# Editing a minibinder against a DUF2023 protein

Our target is a DUF2023 domain-containing protein from Bacteroidota.

Target sequence: MNRSTSLKLGIDNSDRMRVTCAEYKSAEMQILMHHVYEYKKGLRNLVLHTMHMKEQYKTEELLKRRGISFITQALSSSKINVFFGDSKCVSIIKSFGNKNLNEFSDEEDFILGTMLGYDRMQQCERFLKRKELQSKALFCHMNSTKSHS

Starting binder: MKKRLFLIIIFFIKLEDGKRYIVRIGIIIDIEKDDDGKIKIKISIFIHVIRLNGNKRESESKLLKFFFYFD

This is the structural model for those sequences.
């Protein structure tokens, strides 16, 4: 029976304990695989994963091979968002039409945030803030238009 | 023997400049004892950060894995 133990990172300290960092795949692929793991275990129903656009093809192929529903959207000139998970969640996103997140209504964004599994109160606060900003922007536009005759 | 412990921590950061972040940390501890009495411990720490900038959502993630072996 081994009665003594020690913990040392990156150093072999006899045959009692070793610490190893295993690298099986690229860091990006390992992150994607962990997201998939959490979904498969039921810890997430819908996952948001942001990546460089050069990773899009292999990400989509992995999700397809695993039978996981997904949709991708441009985030910037070099990055994309992939939403994947339960087919019902993905179908709901698809029902919003062929558009990017910045084109989602406040209601659509709220539905998305709820499906992603964040704290519901934070999604409520985000919804109300977006409605308030939308109202202020409309009011400012109307005032600016009235100022020009 | 196989045992798995899982912990999820979610918290929110709101900065004075209006930037908002959701941080999700998942910790998985796998403990395995074989027939020879050797103990293997694997700790996986998954950090997922979501930036909520205006009408956008952008994520960053890190995965750390640690392996411990005891005779």
């Amino acid at each position: 029976m081994n009665r003594s133990t020690s913990l040392k990172l990156g150093i072999d300290n006899s045959d009692r304990m070793r610490v190893t960092c295993a690298e099986y795949k690229s860091a990006e692929m390992q992150i994607l695989m962990h997201h998939v793991y959490e979904y498969k275990k039921g810890l997430r129903n819908l996952v948001l994963h942001t990546m460089h656009m050069k990773e899009q093809y292999k990400t989509e192929e992995l999700l397809k091979r695993r039978g996981i529903s997904f949709i991708t959207q441009a985030l910037s000139s070099s990055k994309i968002n992939v939403f994947f998970g339960d087919s019902k969640c993905v179908s709901i996103i698809k029902s919003f039409g062929n558009k990017n997140l910045n084109e989602f209504s406040d209601e659509e964004d709220f539905i998305l945030g709820t499906m992603l599994g964040y704290d519901r109160m934070q999604q409520c606060e985000r919804f109300l803030k977006r409605k308030e900003l939308q109202s202020k922007a409309l009011f400012c536009h109307m005032n600016s238009t009235k100022s020009h005759s | 023997m196989k045992k798995r412990l899982f912990l999820i921590i979610i918290f929110f950061i709101k900065l004075e400049d209006g930037k908002r972040y959701i941080v999700r940390i998942g910790i998985i501890i796998d403990i395995e004892k074989d027939d020879d009495g050797k103990i293997k411990i694997k700790i996986s720490i998954f950090i997922h950060v979501i930036r909520l900038n205006g009408n956008k959502r952008e994520s960053e993630s890190k995965l750390l894995k640690f392996f411990f072996y005891f005779d």

Every structure and outcome here is a computer prediction, and nothing has been measured in the lab.

## Phe6Val + Phe67Arg

We begin with Phe6Val + Phe67Arg, and predicted affinity is far lower than for our reference, the starting binder. Its Phe6, on the first strand, rests against target Leu43, while Phe67 only grazes the target. The edited design has no reliable pose, so contacts can't tell us why.

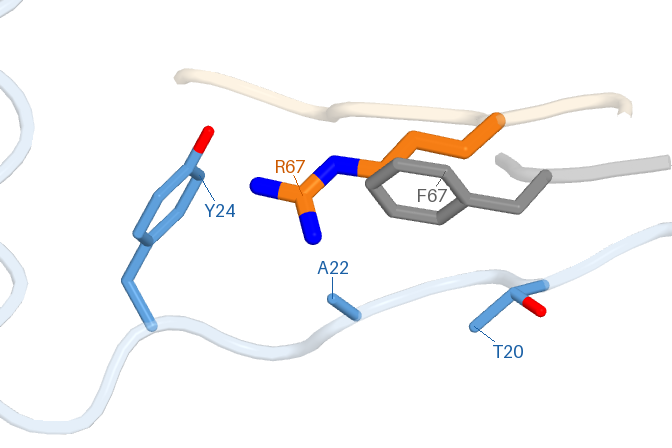
Phe67Arg near target Thr20, Ala22 and Tyr24, with the old side chain gray, the new one orange and target residues blue. The close-ups each come from a single predicted structure, whose polar contacts are dashed; the text counts only contacts that most of the models share.

## Gly54Tyr + Ser59Asn

This pair is predicted to be very harmful. In the reference, the backbone of loop residue Gly54 hydrogen-bonds to target Arg126, and Ser59, on the fourth strand, bonds to target Thr50. Larger residues might disturb either site, but we have no trustworthy pose to check.

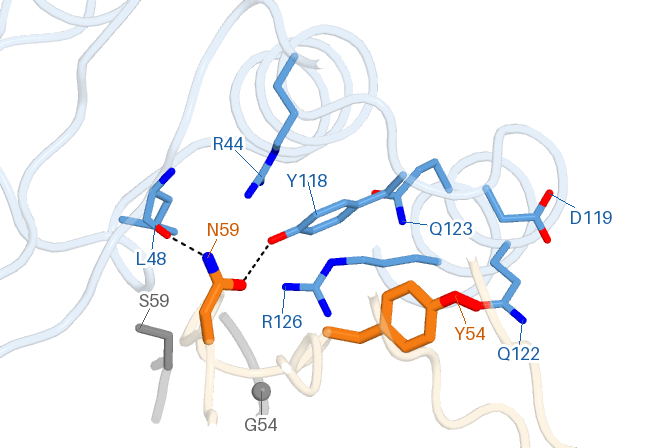
Gly54Tyr + Ser59Asn, with target Leu48, Tyr118, Gln123 and Arg126.

## Ser59Thr

Ser59Thr ranks better and becomes the reference. Threonine keeps the hydrogen bonds to target Thr50 and adds packing against Leu48, plausibly through its extra methyl group. The pose also shifts, bringing the binder's first strand alongside target Leu9, Ile11 and Asp12.

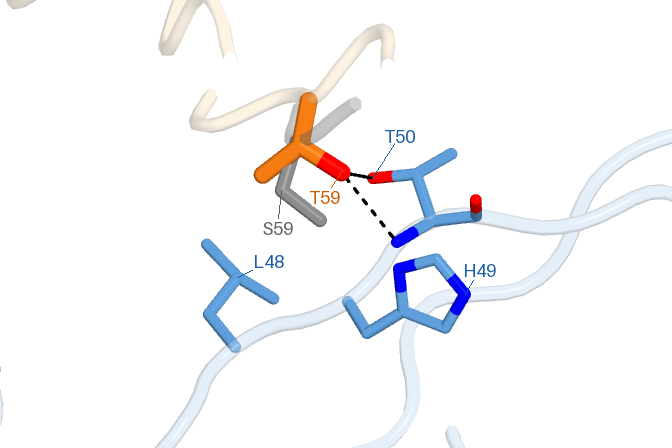
Ser59Thr beside target Leu48, His49 and Thr50.

## Leu7Ala + Ser61His

With these edits we expect a much weaker binder. Leu7 sits against the target's Leu7 and Leu9, and Ser61 against its Ile31. Alanine may leave a gap and histidine may crowd, though no dependable pose emerges.

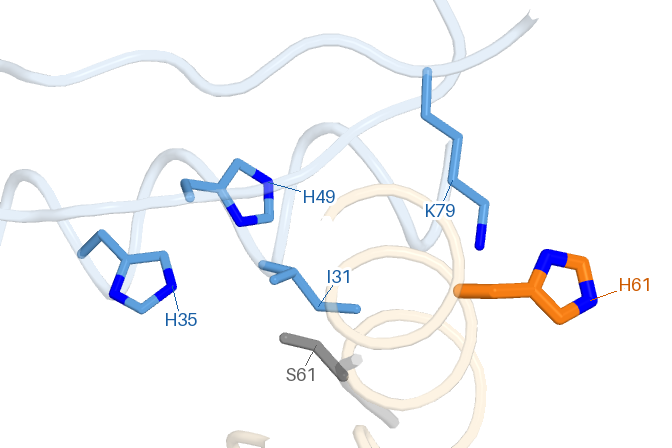
Ser61His laid onto the earlier pose, near target Ile31, His35 and His49.

## Phe6Asp + Phe46Ser

The predicted effect here is strongly negative. Phe6 lies along target Leu9, Gly10, Asp12 and Lys41; in a shifted pose, aspartate meets Leu43 instead. On the third strand, Phe46 covers target Ile31 and His34, whereas serine hardly reaches the target. Losing either ring could be costly.

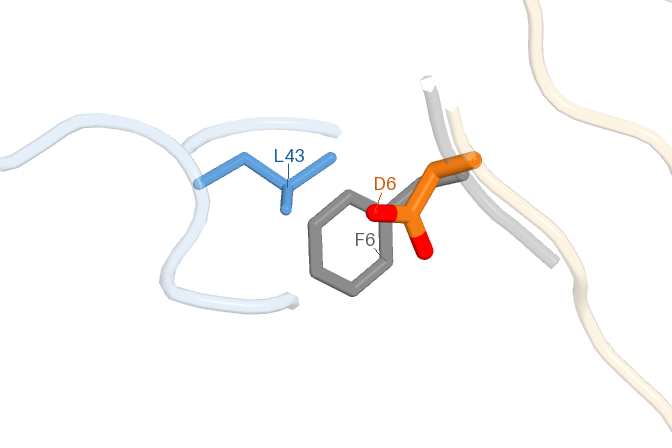
Phe6Asp near target Leu43, with the old binder laid onto the new pose.

## Lys65Gln + Phe67Tyr

This design is expected to be a stronger binder, and both edits join the reference. On the fourth strand, Gln65 keeps lysine's hydrogen bond to target Gln30 without the charge. Tyr67, where phenylalanine had no lasting contact, pairs its backbone with target Gly10 as binder Phe6 lets go. We can't divide the credit.

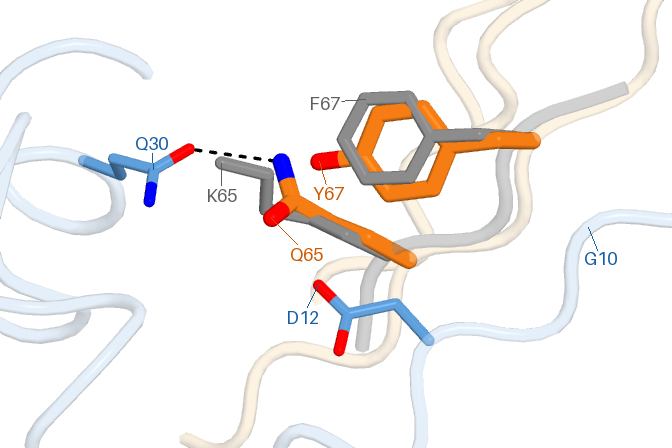
Lys65Gln + Phe67Tyr with target Gly10, Asp12 and Gln30, the old binder laid onto the new pose.

## Phe46Met

Phe46Met ranks worse. Methionine still touches target Ile31 and His34 and adds His35, but the pose moves and binder Ile8 leaves target Leu43. A rigid ring perhaps seats against this helix better than a flexible chain.

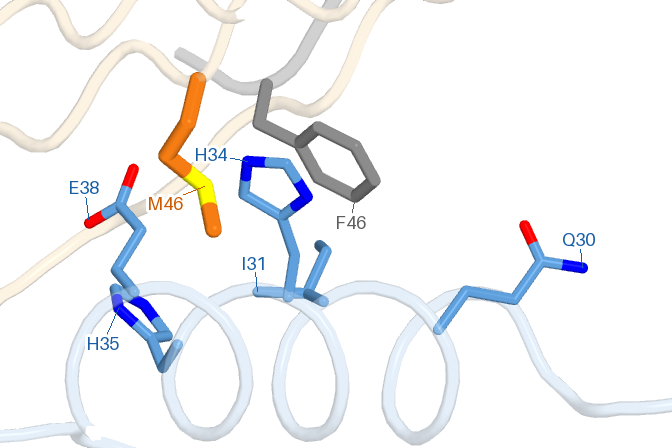
Phe46Met against target Ile31, His34 and His35.

## Ser61Phe

For Ser61Phe, predicted affinity drops sharply. Serine touches target Ile31; phenylalanine reaches His35 and His49 too, but the binder shifts and its His48 loses target His35. This position seems to have little room, which also fits the earlier histidine design.

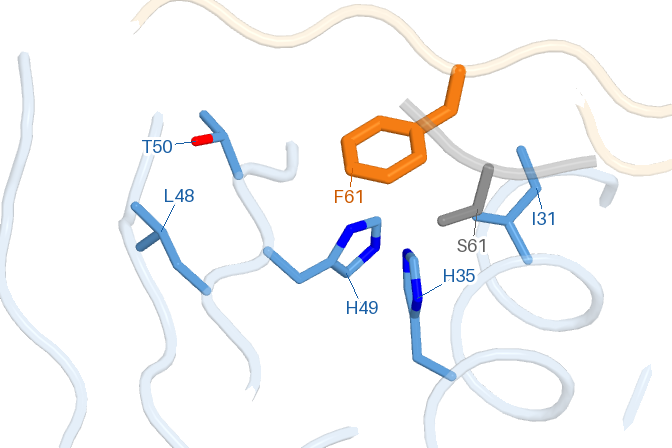
Ser61Phe among target Ile31, His35 and His49.

## Arg57His

Arg57His is predicted to do serious harm. From its loop, arginine forms a salt bridge with target Asp109 and hydrogen-bonds to that residue's backbone and to Gln123. Histidine touches target Leu48 and still bonds to Asp109, but loses the salt bridge and Gln123, probably because it is shorter and mostly uncharged.

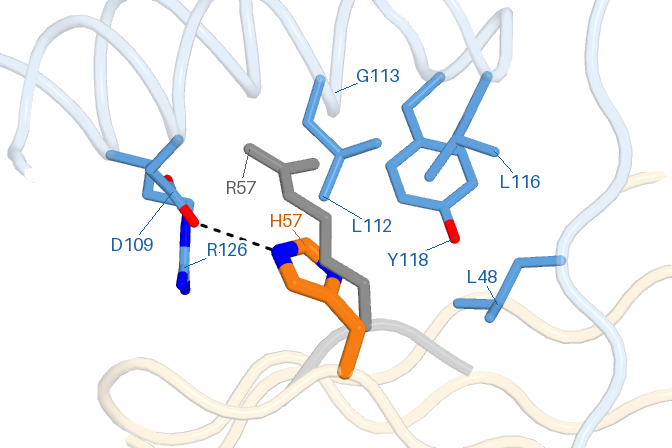
Arg57His with target Leu48, Asp109, Leu112 and Arg126.

## Asn55Lys + Arg57Glu

Together these rank far worse. In the loop, Lys55 touches target Asn102 just as asparagine does. Glu57 is the likelier cause, since it replaces the salt bridge with a negative charge beside the negative target Asp109.

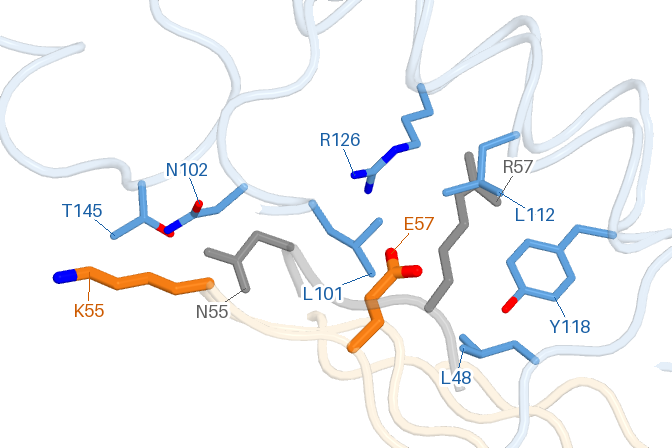
Asn55Lys + Arg57Glu, with target Leu101, Asn102 and Arg126.

## Gly54Glu

Gly54Glu is expected to weaken binding. Glutamate keeps the backbone bond to target Arg126 and adds contacts with Arg130 and Leu133, yet neighbouring binder Leu52 loses its own bond to Arg126. The loop may need glycine's flexibility.

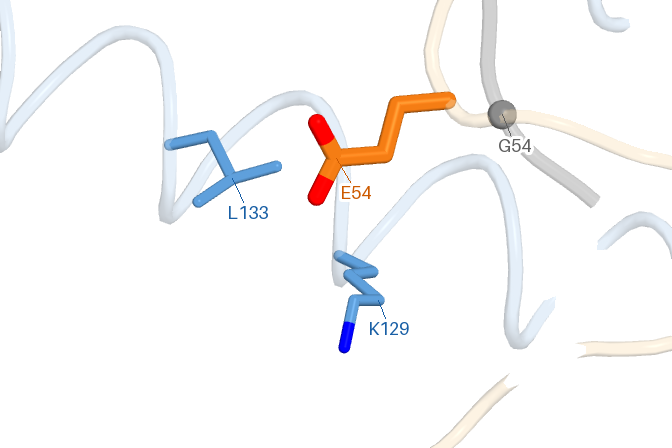
Gly54Glu near target Lys129 and Leu133.

## Lys56Arg + Glu58Asp

These edits are predicted to be harmless, but bring no gain, so the reference stays. Arg56 bonds to the backbone of target Leu75, where lysine made little contact. The shorter Asp58 stays against target Thr50 and Leu75 but loses the salt bridge to Lys79. The changes may cancel, or both may matter little.

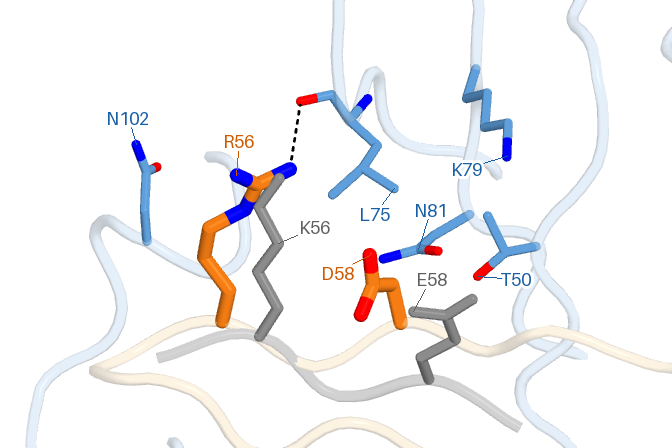
Lys56Arg + Glu58Asp near target Thr50, Leu75 and Lys79.

## Leu52Gln + Asn55Lys

Predicted affinity is higher for this pair, and we carry both edits forward. Gln52 retains leucine's backbone bond to target Arg126, while adding packing on Tyr118 and a hydrogen bond to Gln123. Lys55 still touches target Asn102, and binder Phe6 pairs with target Gly10 again. Glutamine's amide plausibly suits this polar spot, though it isn't tested alone.

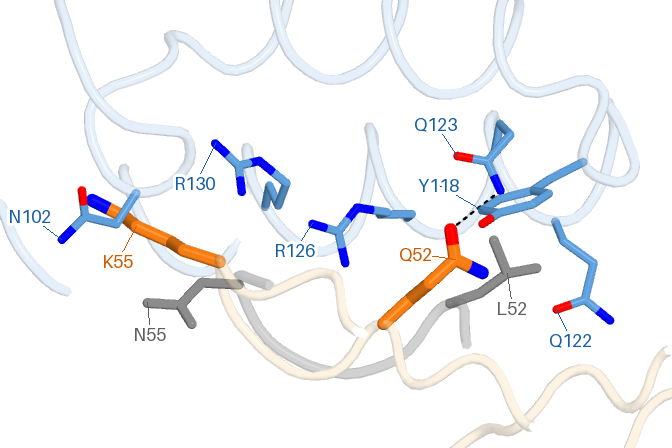
Leu52Gln + Asn55Lys with target Asn102, Tyr118, Gln123 and Arg126.

## Arg57Ala + Leu63Ile

This design should be a far weaker binder, the prediction says. Ala57 keeps only the backbone bond to target Asn81. On the fourth strand, Ile63 preserves leucine's contacts with target Gln30 and Ile31 and adds Ala27, so the missing arginine is the natural suspect.

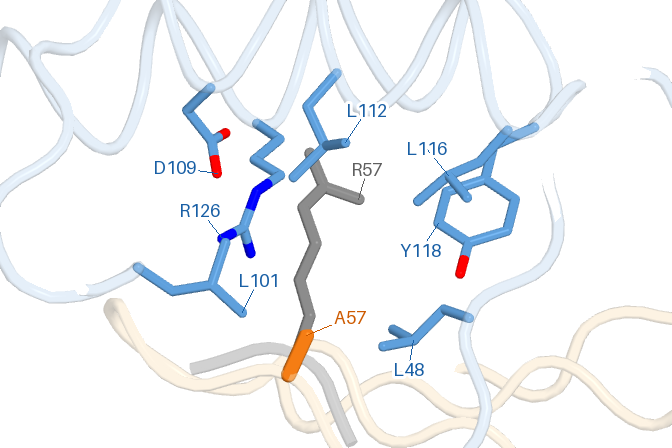
Arg57Ala among target Leu101, Asp109 and Arg126.

## Lys55Glu + Thr59Ser

Here the predicted effect is negative. Glu55 still touches target Asn102, but Ser59 gives up Leu48. The pose shifts, and the binder's first strand loses backbone bonds to target Gly10 and Asp12. That fits the earlier gain from threonine, although the charge reversal may contribute.

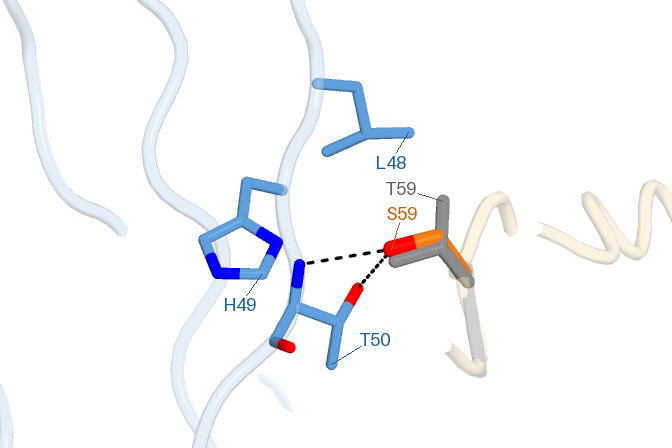
Thr59Ser beside target Leu48, His49 and Thr50.

## Phe46Arg

Phe46Arg ranks much worse. Arginine gains a hydrogen bond to target His34 and a salt bridge to Glu38, but abandons Gln30 and Ile31. Those polar bonds apparently can't replace the ring's fit.

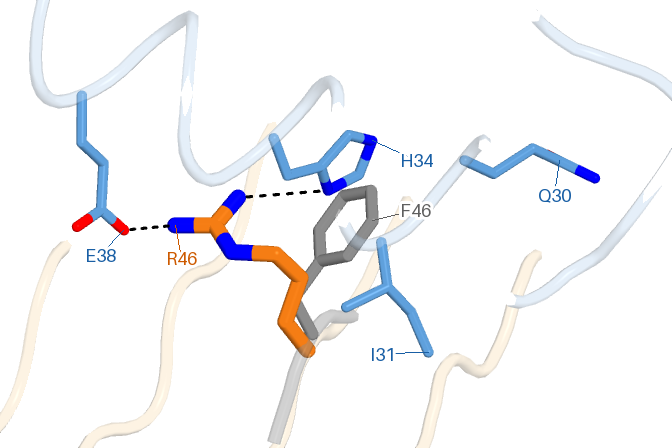
Phe46Arg with target Gln30, Ile31, His34 and Glu38.

## Arg20Ala + Arg57Tyr

With this pair, predicted affinity is far lower. On the second strand, Ala20 loses arginine's salt bridge to target Glu125. Tyr57 nestles among target Leu48, Leu101, Leu112, Leu116 and Tyr118 and bonds to Asp109, but can't pair charges with it. Either loss could matter, and the extra packing doesn't compensate.

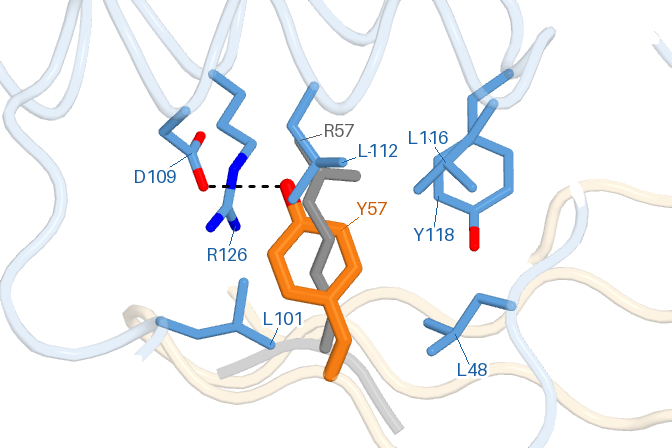
Arg57Tyr among target Leu48, Leu101, Asp109, Leu112, Leu116 and Tyr118.

## Lys56His

Lys56His ranks about the same, and we keep the reference. Both side chains only brush the target, which probably explains this loop position's tolerance.

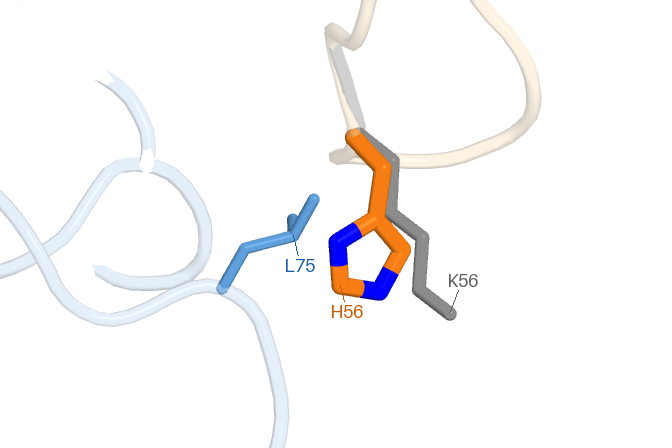
Lys56His near target Leu75.

## What this target wants

The best design carries Leu52Gln + Asn55Lys + Ser59Thr + Lys65Gln + Phe67Tyr, and is expected to be a much stronger binder than the start.

Its sequence: MKKRLFLIIIFFIKLEDGKRYIVRIGIIIDIEKDDDGKIKIKISIFIHVIRQNGKKRETESKLLQFYFYFD

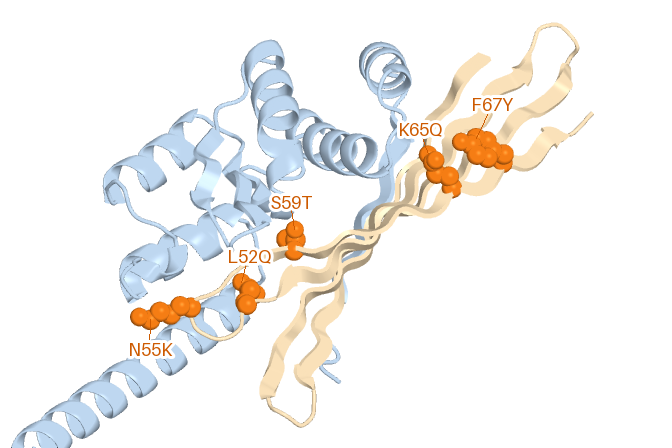
The final complex, with the target pale blue, the binder pale orange and the side chains that differ from the start as orange spheres.

The predictions favor arginine at binder position 57, long and charged enough to engage target Asp109 and Gln123. They favor phenylalanine at 46 against the helix bearing target Ile31 and His34, and threonine at 59, bonding to target Thr50 while touching Leu48. Small residues fare best at binder positions 54 and 61, while 56 is forgiving.

The binder's first strand pairs with the target's backbone from Ser6 to Asp12, and its hydrophobic Phe6 and Leu7 look worth keeping. That evidence comes from paired edits, as does the support for Gln52, Lys55, Gln65 and Tyr67.

The predictions argue against bulk at 61, replacing the ring at 46, and giving up the salt bridge at 57. They also warn against chasing extra contacts, since several edits add them and still rank worse.